Target: PBS lyase HEAT domain protein repeat-containing protein, from Cyanobacteriota: MQAVEKASSSEELVKAVWALSRSQSEAAIPMLIKVLGFNNPGAAIAAVEGLVQLGDVAVPTLIRDLDGYDYGARAWAIRALSRIANPEALEILLDAATSDFSLSVRRGAAKGLGELRWDVLPSDARETAQRKVLETLKTVATDEEWIVRYAAIVGLESLAKQVFTAEIQDYLKQRQEAELDLTARSRTELALQKLK

Starting nanobody, numbered sequentially along the chain: QVQLVESGGGLVQAGGSLRLSCAASGRTFSRLNMAWFRQAPGKEREFVAAVGRLGLPYYADSVKGRFTISRDNAKNTVFLQMNSLKPEDTAVYYCAASRFLLELFYRGSDPYWGQGTQVTVSS

Predicted complex (target, then binder):
Amino acid sequence: MQAVEKASSSEELVKAVWALSRSQSEAAIPMLIKVLGFNNPGAAIAAVEGLVQLGDVAVPTLIRDLDGYDYGARAWAIRALSRIANPEALEILLDAATSDFSLSVRRGAAKGLGELRWDVLPSDARETAQRKVLETLKTVATDEEWIVRYAAIVGLESLAKQVFTAEIQDYLKQRQEAELDLTARSRTELALQKLK
Amino acid sequence: QVQLVESGGGLVQAGGSLRLSCAASGRTFSRLNMAWFRQAPGKEREFVAAVGRLGLPYYADSVKGRFTISRDNAKNTVFLQMNSLKPEDTAVYYCAASRFLLELFYRGSDPYWGQGTQVTVSS
């Protein structure tokens, strides 16, 4: 942590943040989150990797401070939450997948929604949450950006491996017919093949 | 800090309806997940319903289809519409709030609690 505070150049900062992330120390979580606001993409990437490697233990701090972040820090925090895929972040990811200005954030949130770990929720809450994820991923599958639609297909495949398999297969068949981007259409075909 | 004040409890006959309100004070209501719990005499406090920051509702199996939770962020208020009431629904109903939805489901140490409102369902 002192190396991050003492860094005097971008290169020193990035190296210090990678060292901090590799420590896998829970005590580093506040500093890793603070780095997300330094306007240094290399340092932010390193900090996100550290938060993702720490996993569920980072989630409370990421969420607690979320509305206090500047936009850039918030976007990086959402990327970390997407990769951790803890359902505590469910509504944050639902909103980010449909509404964030950054297509990179929308992509990450769509994939994260499909990877949510449902055993973290009590069993009587799972179907409600899973239905909302399905509804949201169908919306994101019609995003204006093909690469976001692609991510929604990935998310739908991941969800279908757990629940709603036949319903999602039927939707993907319809989506394949409507999809004009060849790469996103090919991904839809792959998803259908993997779900067989 | 958040202060929660419940209202709308009372006596009602089986099959009847009540609507509970919980008014929250403080500037962070939109960041909070909200829930209702209930406690009958001699029993542990139990989960009834929750609503997430963005309005996604959750229900205990015993109340699904009869109770509806909702929130109005402009009024800093959460509601519980209770229909088809049964004598078994008799309890003190408590409003709860947390930044963490899982804390409400698993009753962690940090939720804010109201003081409760009595609901009595007569046969």

The structures and effects described here are computed, not measured: plausible predictions from a structural model that no experiment has confirmed.

## Trial 1: R31Y and Y106K

What happens when Arg31 in CDR1 becomes tyrosine while Tyr106 in CDR3 becomes lysine?

Prediction: the pair is harmless, with binding about unchanged, and the reference stays as it was. Arg31 forms a salt bridge with the target's Asp67; Tyr31 still rests against Asp67 but has no charge to pair with it. The Tyr106 side chain hydrogen-bonds to the backbone of the target's Val120 and lies against Pro122, whereas Lys106 has no steady target contact. Neither lost interaction seems indispensable, though a gain from one change could be hiding a cost from the other.

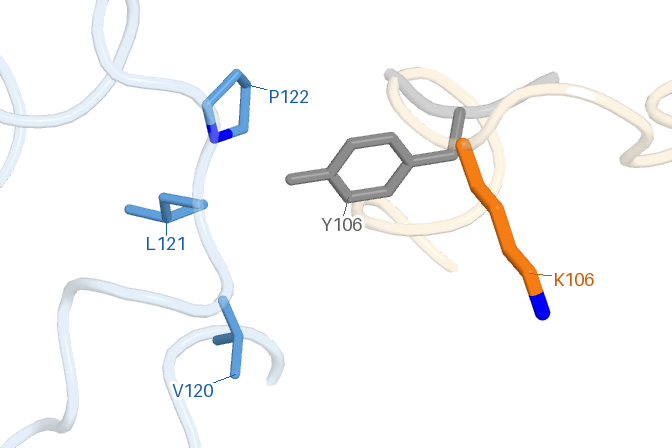
Close-up of Y106K with the target's Val120, Leu121 and Pro122; the old side chain is gray, the new one orange and the target residues blue. Throughout, dashed lines are the polar contacts of just the one model drawn; the text counts only contacts that most of the models share.

## Trial 2: P57H

Can Pro57, in CDR2, give way to the larger, polar histidine?

Prediction: the change is very harmful, and the reference is kept. Pro57 only grazes the target's Thr128, so little direct contact is at stake. The model finds no reliable placement for the histidine mutant, which leaves no new contacts to read. Histidine's extra bulk may be unwelcome here, but the contacts alone don't settle it.

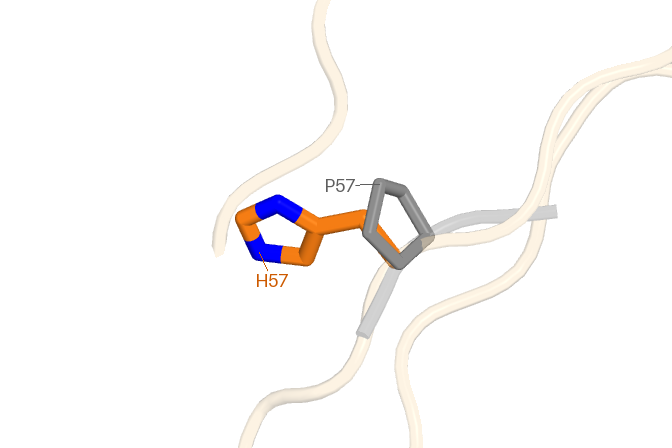
Close-up of P57H, where no target residue is close enough to be drawn.

## Trial 3: Y58I and F105T

Do Tyr58 in CDR2 and Phe105 in CDR3 need their aromatic rings, or will isoleucine and threonine serve?

Prediction: binding is much weaker with both changes, so neither is carried forward. In the reference, Tyr58 sits against the target's Ala125, and Phe105 covers Leu121, Pro122 and Ala125. The double mutant has no dependable modelled pose. Losing two aromatic surfaces from one nonpolar patch is a likely reason, but the trial can't say which loss matters more.

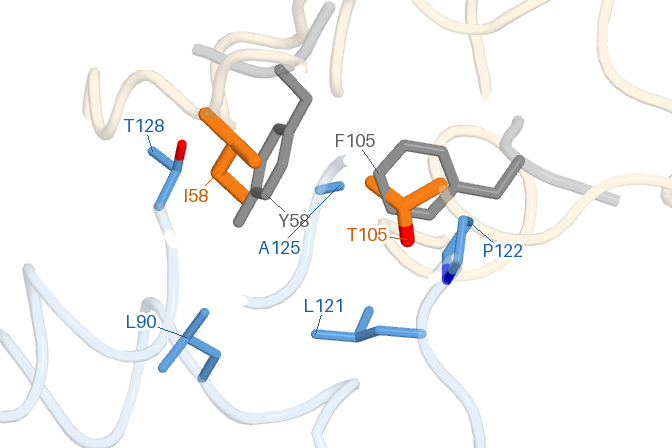
Close-up of Y58I and F105T with the target's Leu90, Leu121, Pro122, Ala125 and Thr128.

## Trial 4: L102Y

Leu102 lies in CDR3. Is there room for a tyrosine in its place?

Prediction: the change is severely harmful, and leucine stays. Leu102 makes a backbone hydrogen bond to the target's Glu88, while its side chain touches Glu88 and Val120. With tyrosine the model can't settle on a binding pose, so the fate of those contacts is unknown. The larger ring may simply not fit where leucine does.

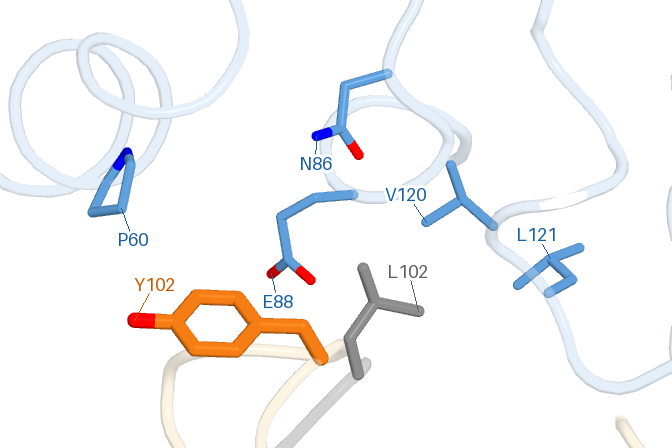
Close-up of L102Y with the target's Pro60, Asn86, Glu88, Val120 and Leu121.

## Trial 5: R99S

How much does the long, positively charged Arg99 in CDR3 contribute, compared with a short serine?

Prediction: the change is harmless; binding is about the same, and the reference keeps its arginine. Arg99 lies against the target's Arg64, while Ser99 only brushes Glu88. Both arginines are positively charged, so losing this contact may cost little.

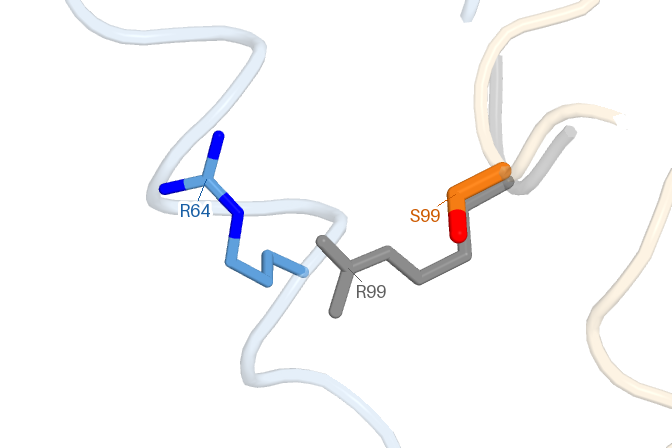
Close-up of R99S with the target's Arg64.

## Trial 6: R99Y

What if Arg99 becomes a bulky, uncharged tyrosine instead?

Prediction: binding is weaker, and the reference is unchanged. Tyr99 gives up the contact with the target's Arg64 for faint touches on Ile63 and Glu88. Elsewhere, the binder's Lys64 loses its side-chain hydrogen bond to the backbone of Asp124, Phe105 loses its contact with Leu121, and Asp61 is no longer close to the like-charged Asp124. Since serine also gives up Arg64 harmlessly, the tyrosine's bulk, disturbing its surroundings, is the likelier problem.

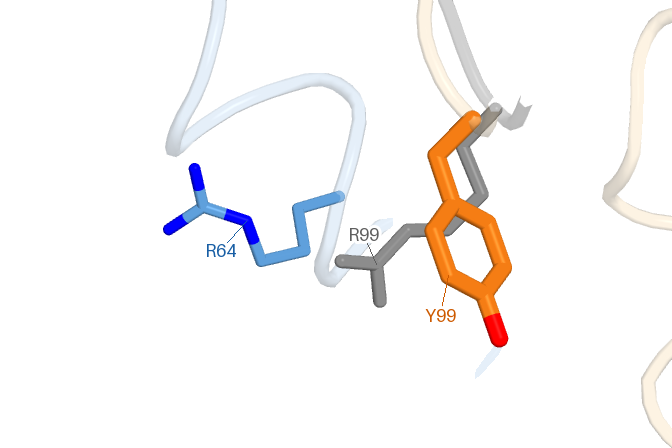
Close-up of R99Y with the target's Arg64.

## Trial 7: Y106L

Tyr106 returns, this time changed alone. Can a purely nonpolar leucine replace it in CDR3?

Prediction: the mutant binds far more weakly, so tyrosine remains. Leucine can't reproduce the side-chain hydrogen bond to the backbone of the target's Val120, and no trustworthy pose shows what it does instead. Yet Lys106, tried alongside R31Y, also lost that bond at no net cost. One reading is that this position prefers a polar side chain, whether or not it makes the bond.

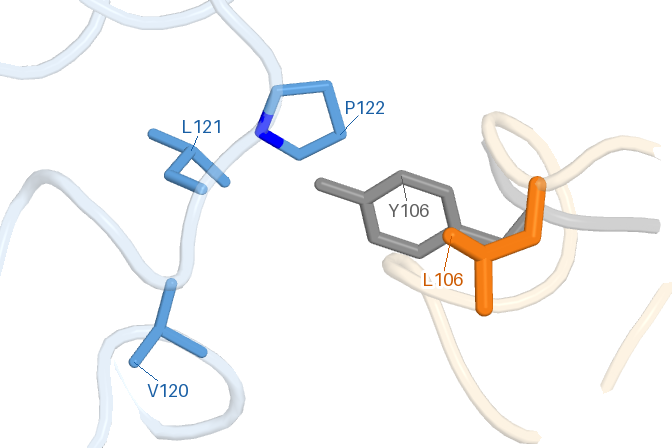
Close-up of Y106L with the target's Val120, Leu121 and Pro122.

## Trial 8: Y58F

Tyrosine and phenylalanine differ by one hydroxyl group. Does removing it from residue 58, in CDR2, matter?

Prediction: the change is helpful, and Y58F joins the reference. Phe58 keeps the contact with the target's Ala125 and adds one with Thr128. The binder's Asp61 also no longer sits close to the like-charged Asp124. A ring without the polar hydroxyl probably suits this largely nonpolar contact better.

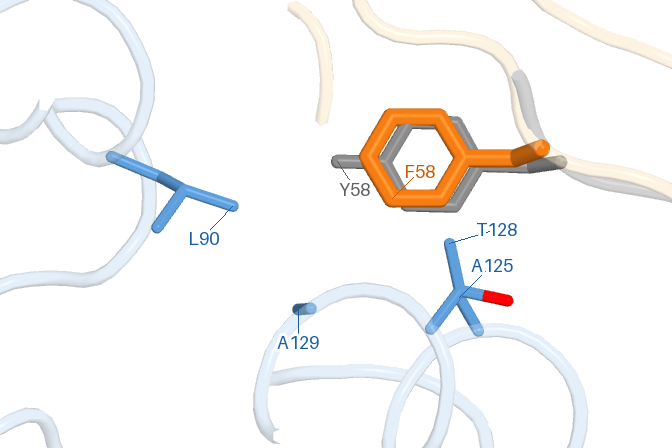
Close-up of Y58F with the target's Leu90, Ala125, Thr128 and Ala129.

## Trial 9: L56V and L101Y

Can Leu56 in CDR2 shrink to valine while Leu101 in CDR3 grows to tyrosine?

Prediction: this pair is highly harmful, and both leucines stay. Leu56 nestles against the target's Leu90, Glu91 and Lys132 and makes a backbone hydrogen bond to Glu91; Leu101 makes a backbone hydrogen bond to Glu88. The double mutant yields no firm pose. Valine's smaller side chain may fill the space less well, but the effects of the two changes can't be separated.

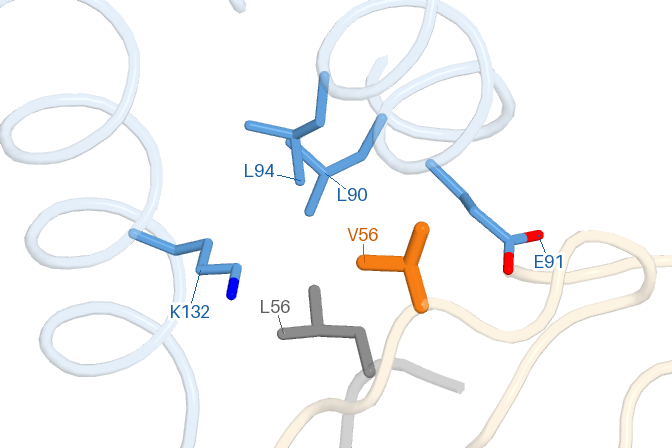
Close-up of L56V with the target's Leu90, Glu91, Leu94 and Lys132.

## Trial 10: R99E and E103D

What follows from reversing the charge at residue 99 and shortening the acidic side chain at 103, both in CDR3?

Prediction: binding is stronger, and both changes enter the reference. Glu99 lightly touches the target's Arg64 and Glu88, where Arg99 had a fuller contact with Arg64. Residue 103 has no steady target contact before or after. Placing a negative charge near Arg64 is a plausible source of the gain, though E103D wasn't tested separately.

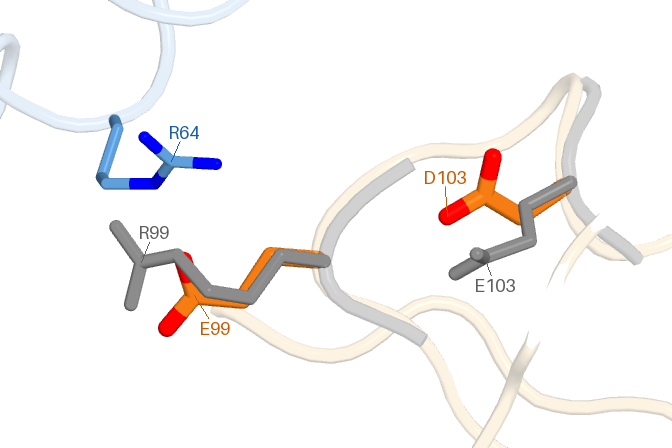
Close-up of R99E and E103D with the target's Arg64.

## Trial 11: L102Y

Does L102Y fare any differently now that the reference carries Phe58, Glu99 and Asp103?

Prediction: it is still very harmful, and Leu102 stays. This time the pose can be read: Tyr102 keeps both the backbone hydrogen bond and the side-chain contact with the target's Glu88, but loses Val120. Tyrosine's size and polarity may suit that nonpolar neighbor poorly, although one lost contact hardly accounts for so large a drop.

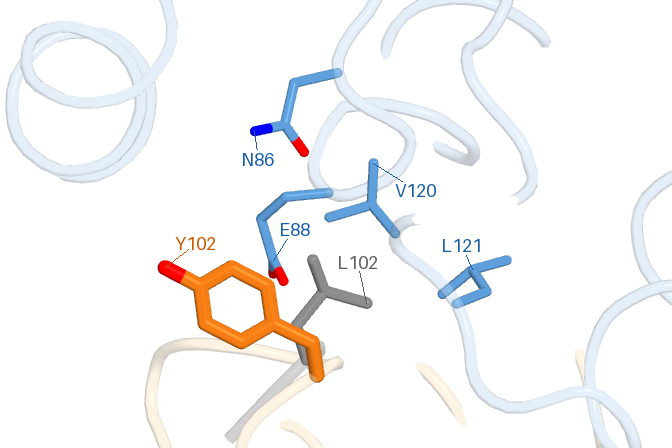
Close-up of L102Y in the updated reference, with the target's Asn86, Glu88, Val120 and Leu121.

## Trial 12: L102N

If size were the only concern at residue 102, could the compact but polar asparagine work?

Prediction: no; binding is much weaker, and the reference stands. Leu102 touches the target's Glu88 and Val120, but the asparagine mutant has no well-defined pose to compare. Asparagine is no bulkier than leucine, so its polarity is the more likely fault.

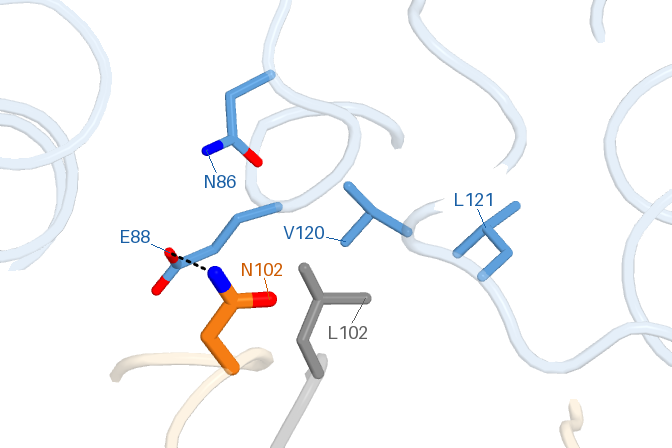
Close-up of L102N with the target's Asn86, Glu88, Val120 and Leu121.

## Trial 13: L56D and F100M

How does the interface take an acidic side chain at residue 56 in CDR2, together with methionine for Phe100 in CDR3?

Prediction: binding is weaker, and neither change is kept. Asp56 retains the backbone hydrogen bond to the target's Glu91 and still touches Glu91 and Lys132, but loses Leu90. Met100 holds on to Pro60 and Glu88 without Arg64. Nearby, Phe58 trades Ala125 for Ala129 and Lys132, and Pro57 gains a backbone hydrogen bond to Lys132. Repulsion between Asp56 and Glu91 probably contributes, but the pair hides each change's share.

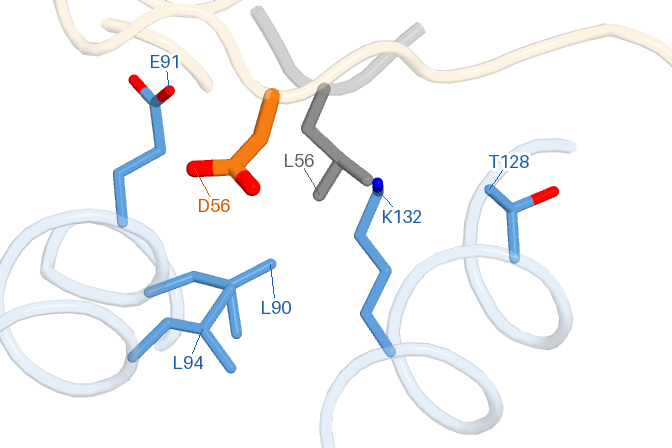
Close-up of L56D with the target's Leu90, Glu91, Leu94, Thr128 and Lys132.

## Trial 14: G52Y

Gly52, in CDR2, has no side chain. Does giving it a large aromatic one help?

Prediction: the change is neutral, so glycine stays. Gly52 scarcely meets the target's Glu91, whereas Tyr52 touches Glu88, Leu90 and Glu91, and its side chain hydrogen-bonds to the backbone of Pro87. Other contacts shift too: Arg53 loses its backbone hydrogen bond to Glu91, Phe58 loses Thr128 and Phe105 loses Ala125, while Phe47, Leu56 and Phe58 gain Ala125, Leu94 and Leu121 respectively. The new contacts may be offset by those given up.

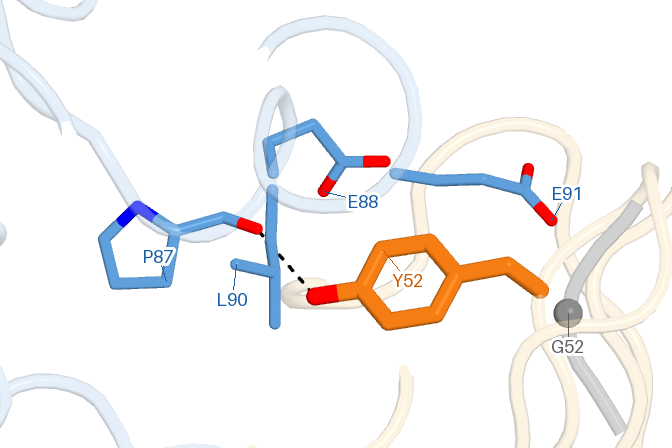
Close-up of G52Y with the target's Pro87, Glu88, Leu90 and Glu91.

## Trial 15: P57A

Histidine has been tried at residue 57. What about alanine, smaller than the original proline?

Prediction: the change is helpful, and P57A becomes part of the reference. The contacts don't explain why: Ala57, like Pro57, just skims the target's Thr128. Alanine lacks proline's rigid ring, so an effect on the CDR2 loop itself is possible.

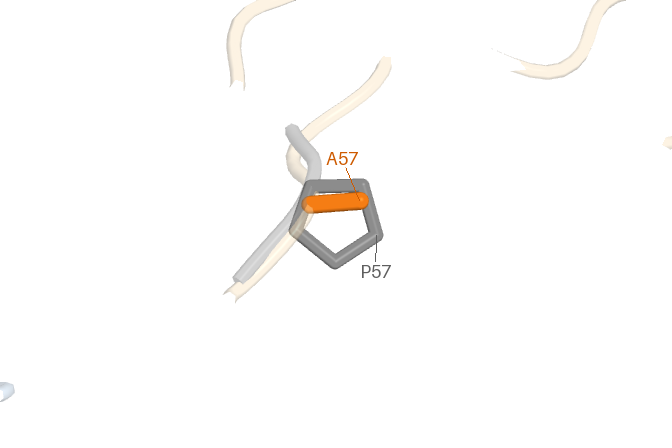
Close-up of P57A, where no target residue is close enough to be drawn.

## Trial 16: G52H

With Ala57 in place, can Gly52 become histidine?

Prediction: the mutant binds much more weakly, and glycine is retained. Gly52 has only a marginal contact with the target's Glu91, and the model offers no secure pose for His52. Size alone is a poor explanation, since the larger tyrosine was tolerated before P57A; the contacts leave the cause open.

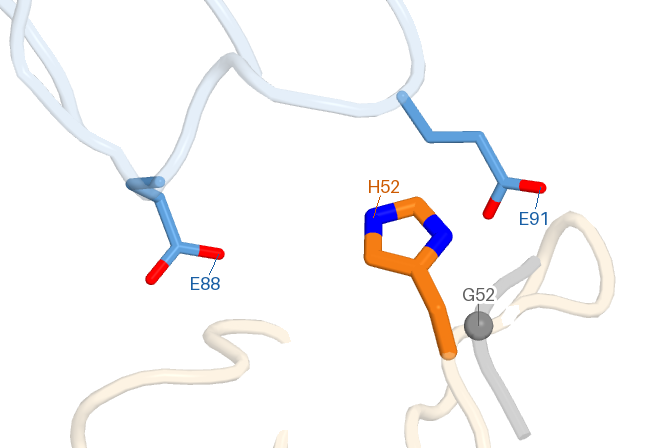
Close-up of G52H with the target's Glu88 and Glu91.

## Trial 17: F100D

What if Phe100, in CDR3, is replaced by the small, charged aspartate?

Prediction: the change is profoundly harmful, and phenylalanine stays. Phe100 covers the target's Pro60, Ile63, Arg64 and Glu88. No reliable pose emerges for Asp100, which lacks the nonpolar surface to replace that coverage; this loss probably outweighs any attraction to Arg64.

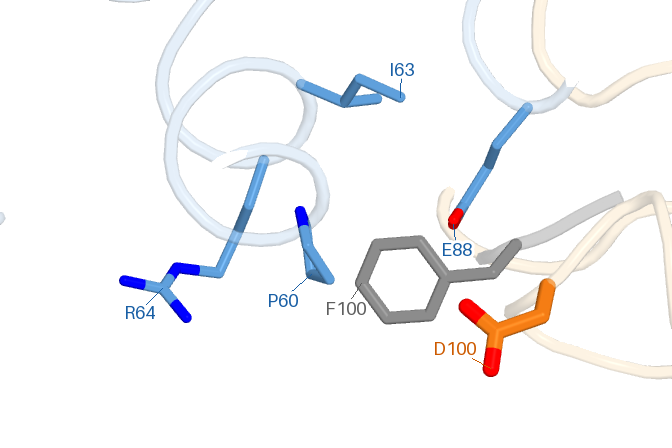
Close-up of F100D with the target's Pro60, Ile63, Arg64 and Glu88.

## Trial 18: G52R

Could a long, positively charged arginine at residue 52 make use of the target's acidic Glu91?

Prediction: binding is far weaker, and Gly52 remains. Opposite charges might suggest a benefit, but the model gives no convincing pose in which Arg52 pairs with Glu91. The contacts offer no clear reason for the loss.

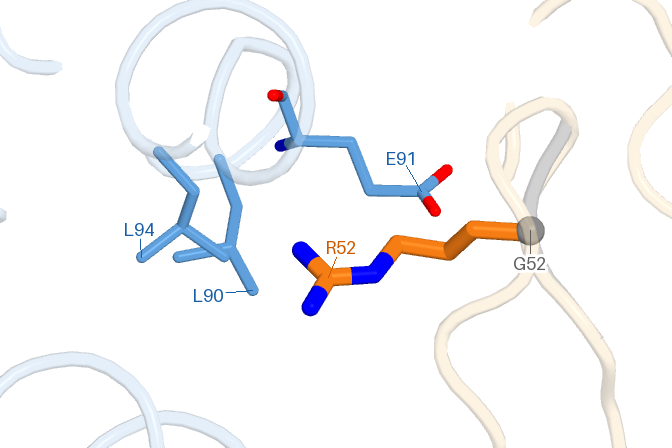
Close-up of G52R, laid onto the earlier design's pose, with the target's Leu90, Glu91 and Leu94.

## The final design

The best design overall is the reference after P57A, carrying P57A, Y58F, R99E and E103D. Its predicted binding is far stronger than the starting nanobody's, and its modelled interface now includes a salt bridge between Glu99 and the target's Arg64.

Final nanobody: QVQLVESGGGLVQAGGSLRLSCAASGRTFSRLNMAWFRQAPGKEREFVAAVGRLGLAFYADSVKGRFTISRDNAKNTVFLQMNSLKPEDTAVYYCAASEFLLDLFYRGSDPYWGQGTQVTVSS

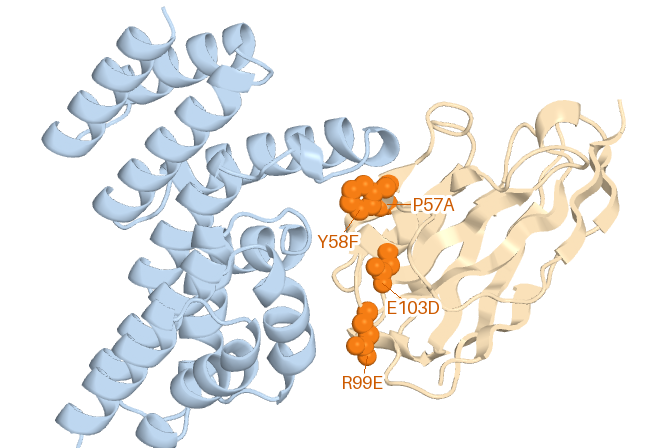
The whole final complex, with the target in pale blue, the binder in pale orange and the side chains that differ from the start as orange spheres.

## What this target wants from a binder

The predictions favor a nonpolar core with well-placed charges around it. In CDR3, residue 102 should stay leucine: tyrosine and asparagine both fail. Residue 100 favors phenylalanine over aspartate, and probably over methionine, which was tested only in a pair. Phe105 and Leu56 also look worth keeping, though their replacements were never tested alone.

At residue 58, phenylalanine is preferred to tyrosine. At 57, alanine is favored and histidine is to be avoided. Glycine is the safe choice at 52, where tyrosine brings no gain and histidine or arginine a large loss.

Charge matters at the edges. Glutamate at 99 suits the target's Arg64, with the caveat that it arrived with E103D; serine is tolerated there, but tyrosine is not. Arg31 and Arg53 both pair with Asp67, although Arg31 may be replaceable. Tyr106 should not become leucine, while lysine was tolerated alongside R31Y. Finally, the backbone hydrogen bonds from residues 53 to 56 to Glu91, and from 101 and 102 to Glu88, recur in the final model, so loop shapes that preserve them seem a sensible starting point.